Side-chain changes in a minibinder against a Bacillus LytTR family DNA-binding domain-containing protein

The binder covers a surface of this Bacillus LytTR family protein built mostly from beta strands, where aromatic and aliphatic side chains lie among charged ones. The binder, 79 residues long, meets it mainly through its second helix and a later loop. All structures and outcomes are computed rather than measured, with the effect of each change inferred from how a structure predictor rates the interface.

Target sequence: MKKIYYHDILYIESVDKKSFLYTTDGVFLIKEKLFELEEHLEAHDYVRISKSMILNIDSIAAISPKTSGRFEASLTNEEKVMISRFYIQALKEKRRLRRK

Starting binder sequence: MKVTKEQIEMINEFVALAKKQQAGTISDDEMIRMLWLAMKLKRDFGKDPKVRELASLGNSKAILKALAEEVVKILEANQ

Each trial alters one binder residue in the template, meaning the best design so far, and is compared with that template.

Trial 1 changes Ser56 to Asp, which is predicted to lower affinity sharply. The loop serine lies against target Glu72, Lys80 and Val81 and forms a backbone-to-backbone hydrogen bond with Met82. Aspartate touches Met82 but loses that bond and brings a negative charge near Glu72. Repulsion may unsettle the wider interface, since hydrogen bonds to target Asp16 and Tyr22 also disappear.

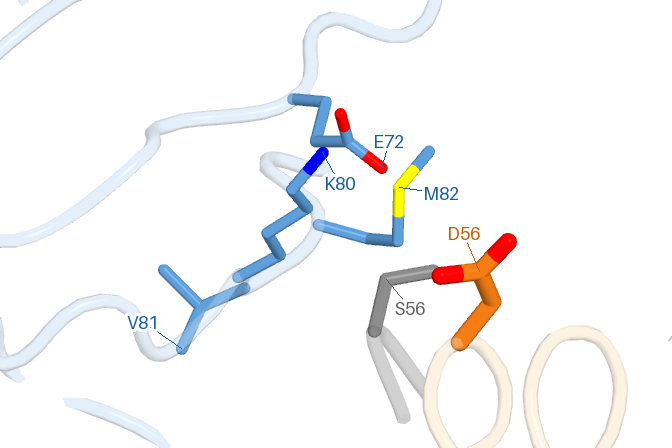
Ser56 to Asp beside target Glu72, Lys80, Val81 and Met82, with the old side chain gray, the new one orange and target residues blue. Only one of the repeated predictions is pictured each time, with dashes for its possible hydrogen bonds; only those that persist from model to model count as bonds in the text.

In trial 2, introducing Lys61 to Val is expected to leave binding intact. Both side chains, on the fourth helix, only graze target Asp16. Elsewhere, binder Arg52 gains a salt bridge to target Glu72 while Gln21 and Met31 lose contact with target Asp16. The template keeps lysine.

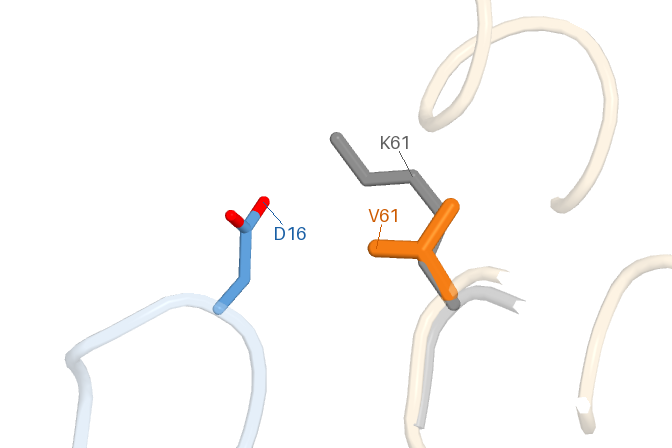
Lys61 to Val near target Asp16.

In trial 3, the Leu35 to Tyr variant's predicted affinity falls steeply. Leucine, on the second helix, rests on target Val15, Phe20 and Tyr22. With tyrosine the binder cannot be placed reliably, so its contacts are unknown. A rigid, hydroxyl-bearing ring may simply not fit this hydrophobic patch.

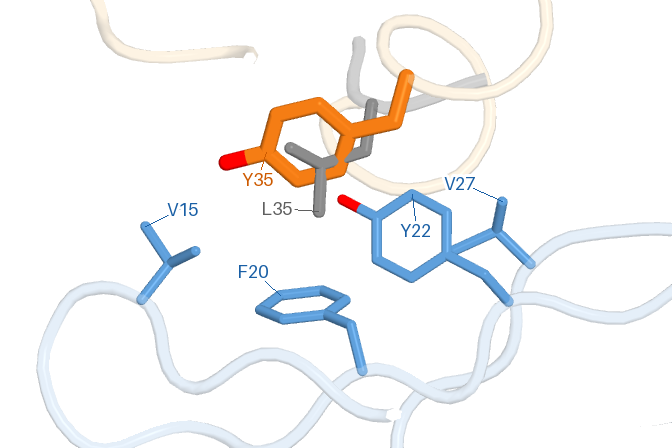
Leu35 to Tyr with target Val15, Phe20, Tyr22 and Val27.

In trial 4, Asn59 to His is predicted to enhance affinity over the template. The loop asparagine hydrogen-bonds to target Glu13 and Tyr22, and its backbone also bonds to Glu13. Histidine keeps these bonds and adds packing against Tyr22, plausibly because its ring offers both polar nitrogens and a flat face. Binder Met39 also reaches target Tyr22, and Ser56 gains a hydrogen bond to target Glu72. His59 enters the template.

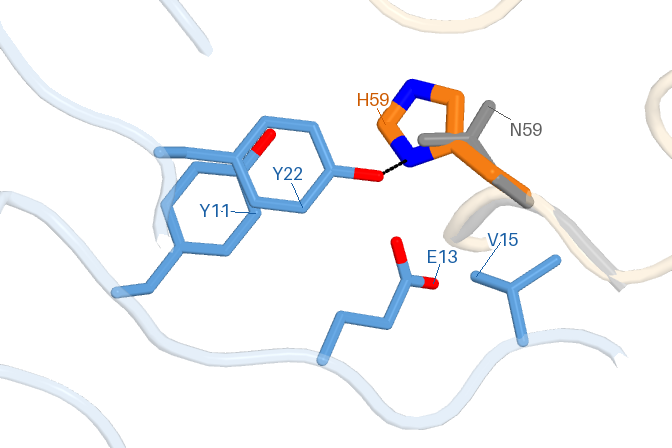
Asn59 to His with target Tyr11, Glu13, Val15 and Tyr22.

Trial 5 evaluates Leu35 to Val, and this binder is modelled to bind more weakly. In the current template leucine touches target Val15, Phe20, Tyr22 and Val27, whereas valine retains only Tyr22. The shorter side chain apparently cannot span the patch, and binder Ile32 loses its contact with Phe20 as well.

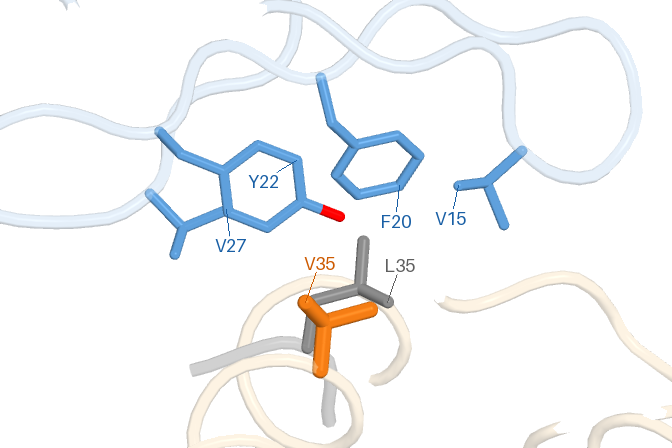
Leu35 to Val with target Val15, Phe20, Tyr22 and Val27.

Trial 6 changes Leu35 to Met, which keeps predicted affinity about unchanged. Methionine reaches the same target residues as leucine, although binder Met31 and Ile32 slip from target Val15 and Phe20, respectively. Together, the variants here suggest a need for an aliphatic chain with enough reach. Leucine stays.

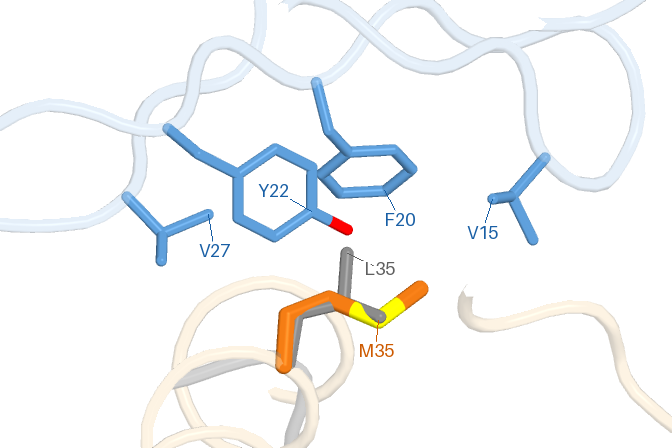
Leu35 to Met with target Val15, Phe20, Tyr22 and Val27.

In trial 7, introducing Ile32 to Phe is expected to lower binding greatly. Isoleucine, a helical turn from Leu35, sits against target Phe20, Val27 and Leu29. Phenylalanine no longer meets Leu29, and binder Met39 leaves target Tyr22. These modest shifts do not fully explain so large a drop, though the bulky ring may disturb the seating of the helix.

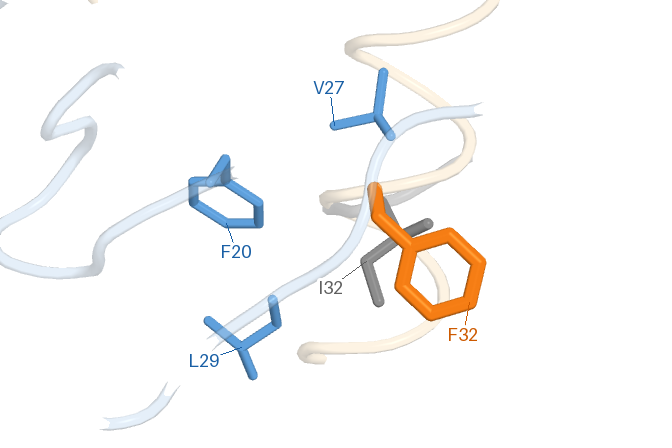
Ile32 to Phe with target Phe20, Val27 and Leu29.

In trial 8, the His59 to Trp variant's computed affinity decreases greatly. Tryptophan gives up histidine's hydrogen bonds and packing with target Glu13 and Tyr22, touching only Val15. Binder Gln21 and Met31 also lose target Asp16. The double ring is probably too large for a polar site that accommodates asparagine and histidine.

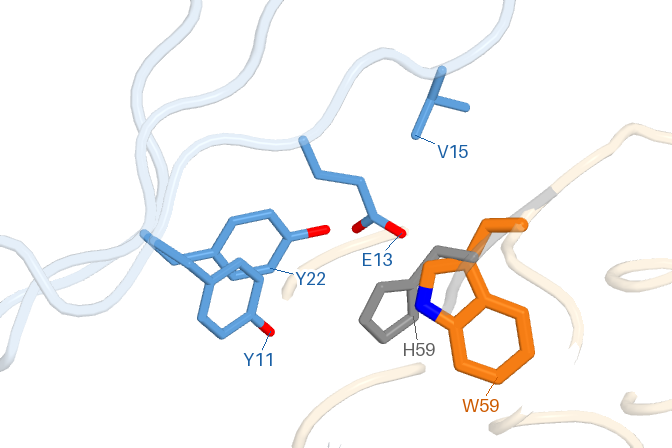
His59 to Trp with target Tyr11, Glu13, Val15 and Tyr22.

In trial 9, Leu57 to Met is predicted to preserve the template's affinity. This loop leucine only brushes target Met82, and methionine makes no lasting contact, so the position appears peripheral. Leucine is retained.

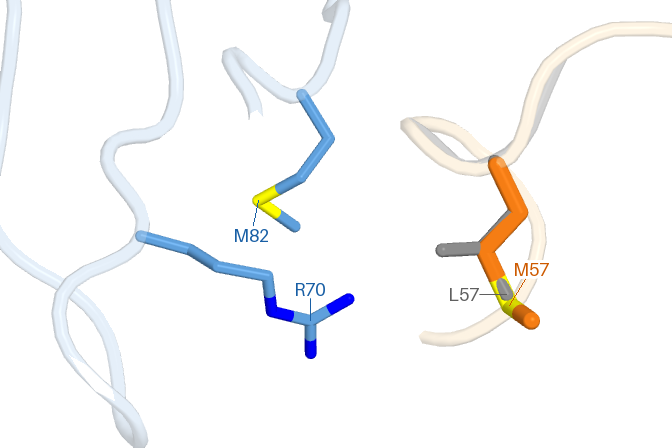
Leu57 to Met near target Arg70 and Met82.

Trial 10 evaluates Lys61 to Arg, and this binder is modelled to bind about as strongly as the template. Arginine turns lysine's marginal contact with target Asp16 into a salt bridge. Such pairs often yield little at an interface edge, where water competes for both charges, which may apply here. The change is not kept.

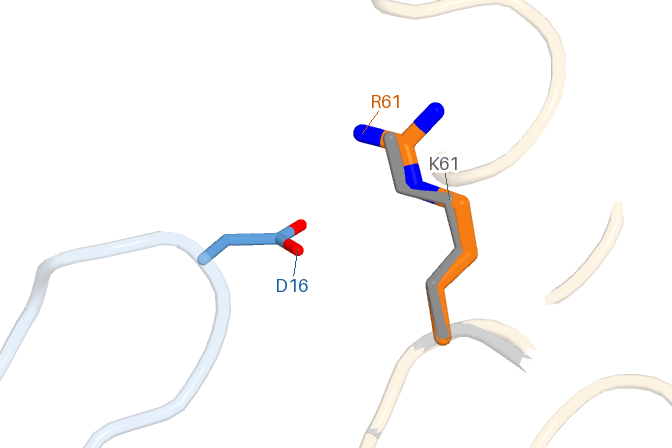
Lys61 to Arg beside target Asp16.

Trial 11 changes Ser56 to Trp, which lowers predicted affinity. Tryptophan keeps the backbone bond to target Met82 and extends the contacts to Lys66 and Arg70, but loses serine's hydrogen bond to Glu72. The broader contact brings no benefit, perhaps because so large a ring fits awkwardly among these charged side chains.

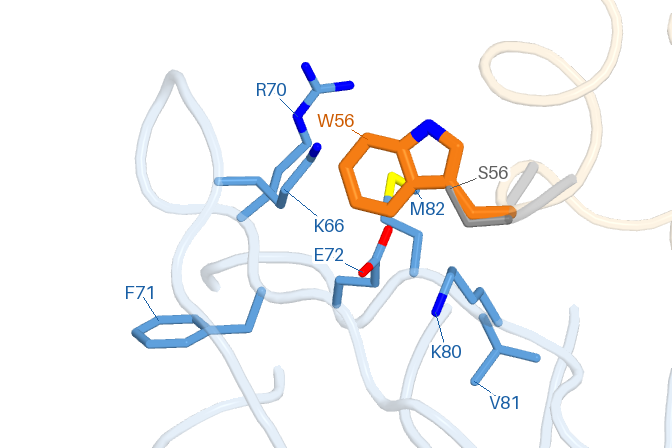
Ser56 to Trp with target Lys66, Arg70, Glu72, Lys80, Val81 and Met82.

In trial 12, introducing Arg52 to Phe is expected to leave binding intact. In the template this third-helix arginine has no persistent contact with the target, and phenylalanine merely skims target Lys80. Little is exchanged, and arginine stays.

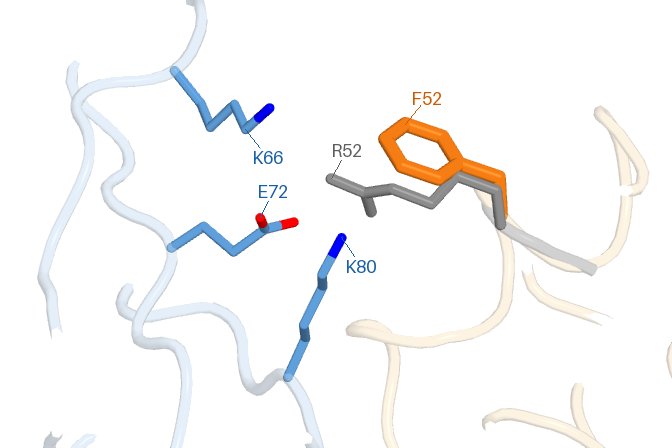
Arg52 to Phe near target Lys66, Glu72 and Lys80.

In trial 13, the Arg52 to Gly variant's predicted affinity is maintained. Neither residue engages the target consistently. Tolerance of both a ring and no side chain at all suggests that this position contributes little. The template is unchanged.

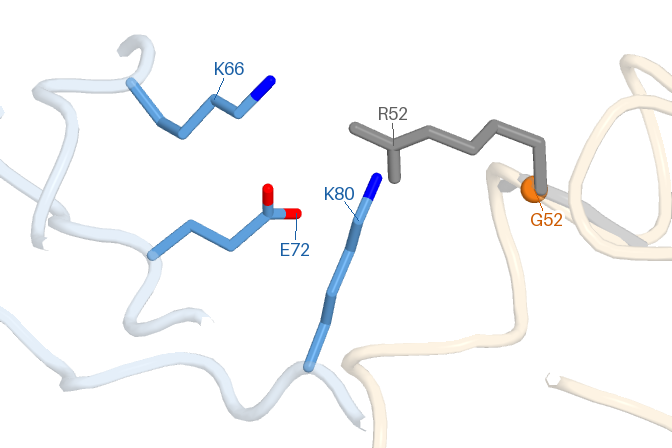
Arg52 to Gly near target Lys66, Glu72 and Lys80.

In trial 14, Met39 to Arg is predicted to enhance affinity over the template. Methionine, on the second helix, lies against target Tyr22 and Glu79. Arginine preserves both contacts while adding a salt bridge to Glu79 and hydrogen bonds to the backbone of target Thr23 and Gly26. Its long stem seems to stand in for methionine while its charged tip satisfies nearby oxygens. Binder Trp36 gains a hydrogen bond to the backbone of target Asp25, and His59 loses its bond to target Tyr22 but now touches Tyr11. Arg39 joins His59 in the template.

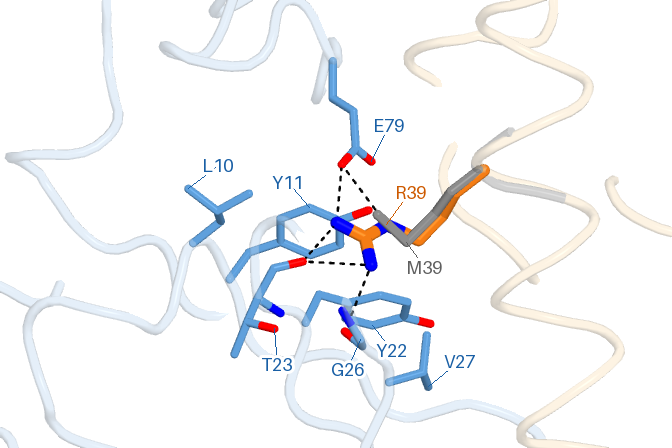
Met39 to Arg with target Tyr22, Thr23, Gly26 and Glu79.

Trial 15 evaluates Ile32 to Val, and this binder is modelled to bind about as strongly as the template. Valine holds target Phe20 and Val27 but lets go of Leu29. Phenylalanine loses that same contact, so its penalty more likely comes from bulk or shape. Isoleucine remains.

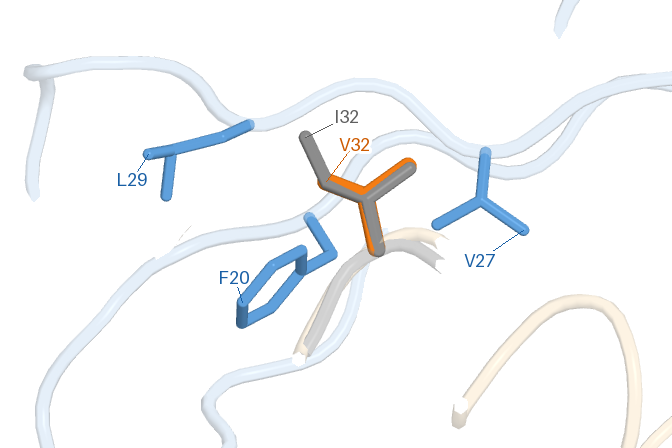
Ile32 to Val with target Phe20, Val27 and Leu29.

Trial 16 changes Arg39 to Phe, which lowers predicted affinity. The ring still touches target Glu79 but forfeits the salt bridge, the bonds to the Thr23 and Gly26 backbone and the contact with Tyr22. Binder Trp36 also loses its bond to target Asp25. As with methionine, the lack of a hydrogen-bonding, positive tip is the likely shortcoming.

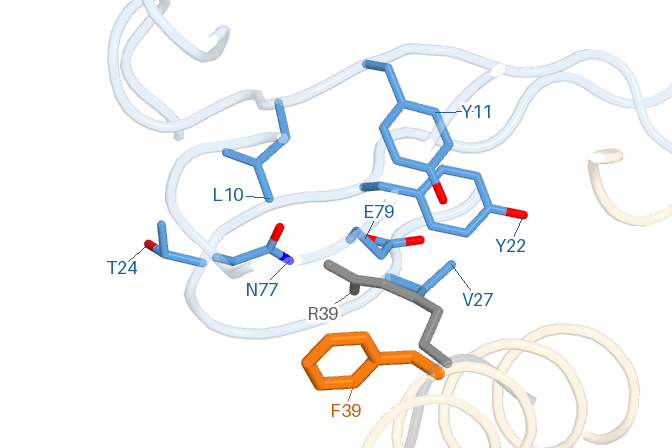
Arg39 to Phe with target Tyr11, Tyr22, Thr24 and Glu79.

In trial 17, introducing Lys61 to Arg, now alongside Arg39, is expected to leave binding intact. The salt bridge to target Asp16 forms again with no clear benefit. Valine, lysine and arginine all fare alike here, and lysine stays.

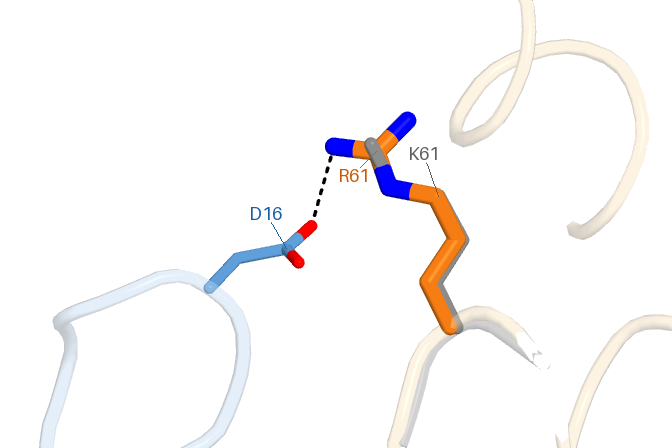
Lys61 to Arg beside target Asp16.

In trial 18, the Ser56 to Phe variant's computed affinity is maintained. Phenylalanine keeps the backbone bond to target Met82 and trades the Glu72 hydrogen bond for added contact with Lys66 and Met82. Loss of that hydrogen bond is therefore unlikely to explain the tryptophan result alone, although the templates differ. Serine is kept.

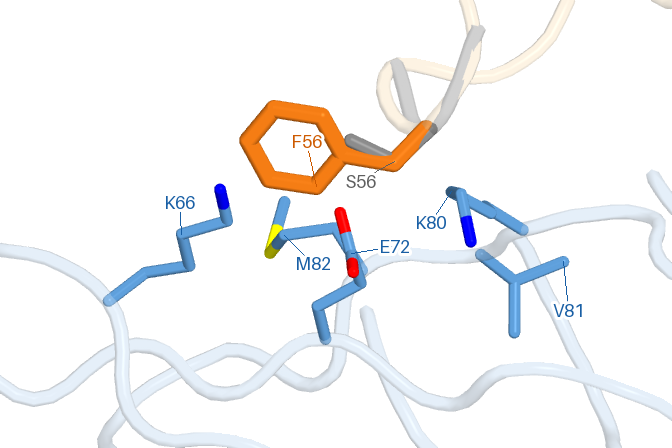
Ser56 to Phe with target Lys66, Glu72, Lys80, Val81 and Met82.

In trial 19, Ser56 to Leu is predicted to preserve the template's affinity. Leucine lies against target Glu72, Lys80 and Met82, dropping the Val81 contact and the Glu72 hydrogen bond. The backbone bond to Met82 survives, and may matter more than the identity of a moderately sized, uncharged side chain. The change is not adopted.

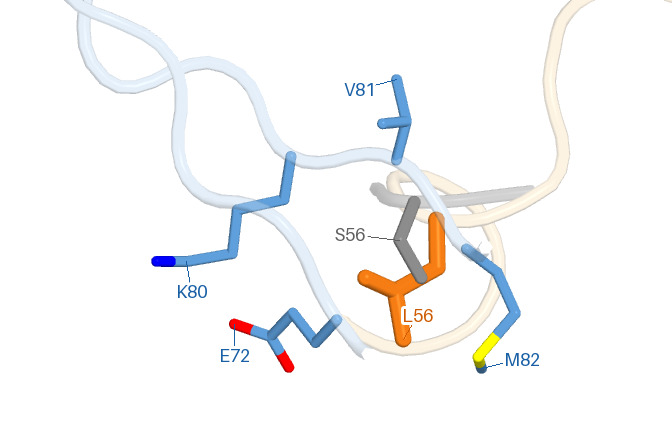
Ser56 to Leu with target Glu72, Lys80, Val81 and Met82.

The best design overall is that of trial 14, carrying Asn59 to His and Met39 to Arg. Its interface is modelled with confidence, and it is predicted to bind far better than the starting design.

Final binder sequence: MKVTKEQIEMINEFVALAKKQQAGTISDDEMIRMLWLARKLKRDFGKDPKVRELASLGHSKAILKALAEEVVKILEANQ

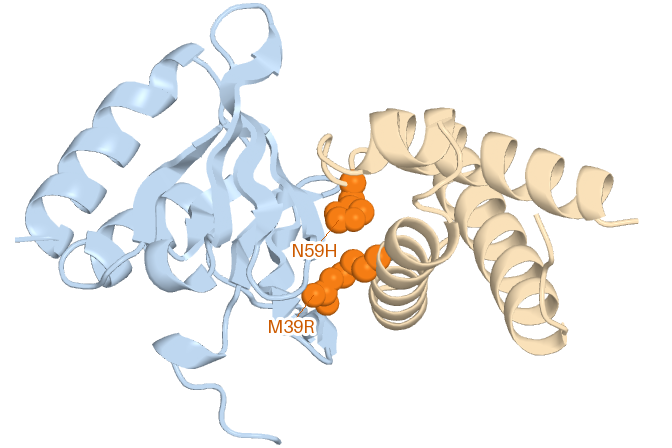
The final complex, with the target pale blue, the binder pale orange and the side chains that differ from the start as orange spheres.

The predictions favor a binder that lays aliphatic side chains across target Val15, Phe20, Tyr22 and Val27: leucine or methionine at binder position 35, and isoleucine or valine at 32. Around this core they favor arginine at 39, reaching target Glu79 and the adjacent backbone, and histidine at 59, bonding to target Glu13 and lying against Tyr22. Position 56 suits serine, leucine or phenylalanine, with its backbone paired to target Met82. Binder Gln21, Asp28, Met31 and Trp36 also make contacts but are untested, while positions 52, 57 and 61 appear permissive. The changes to avoid are phenylalanine at 32 or 39, tyrosine or valine at 35, tryptophan at 56 or 59, and a negative charge at 56 beside target Glu72.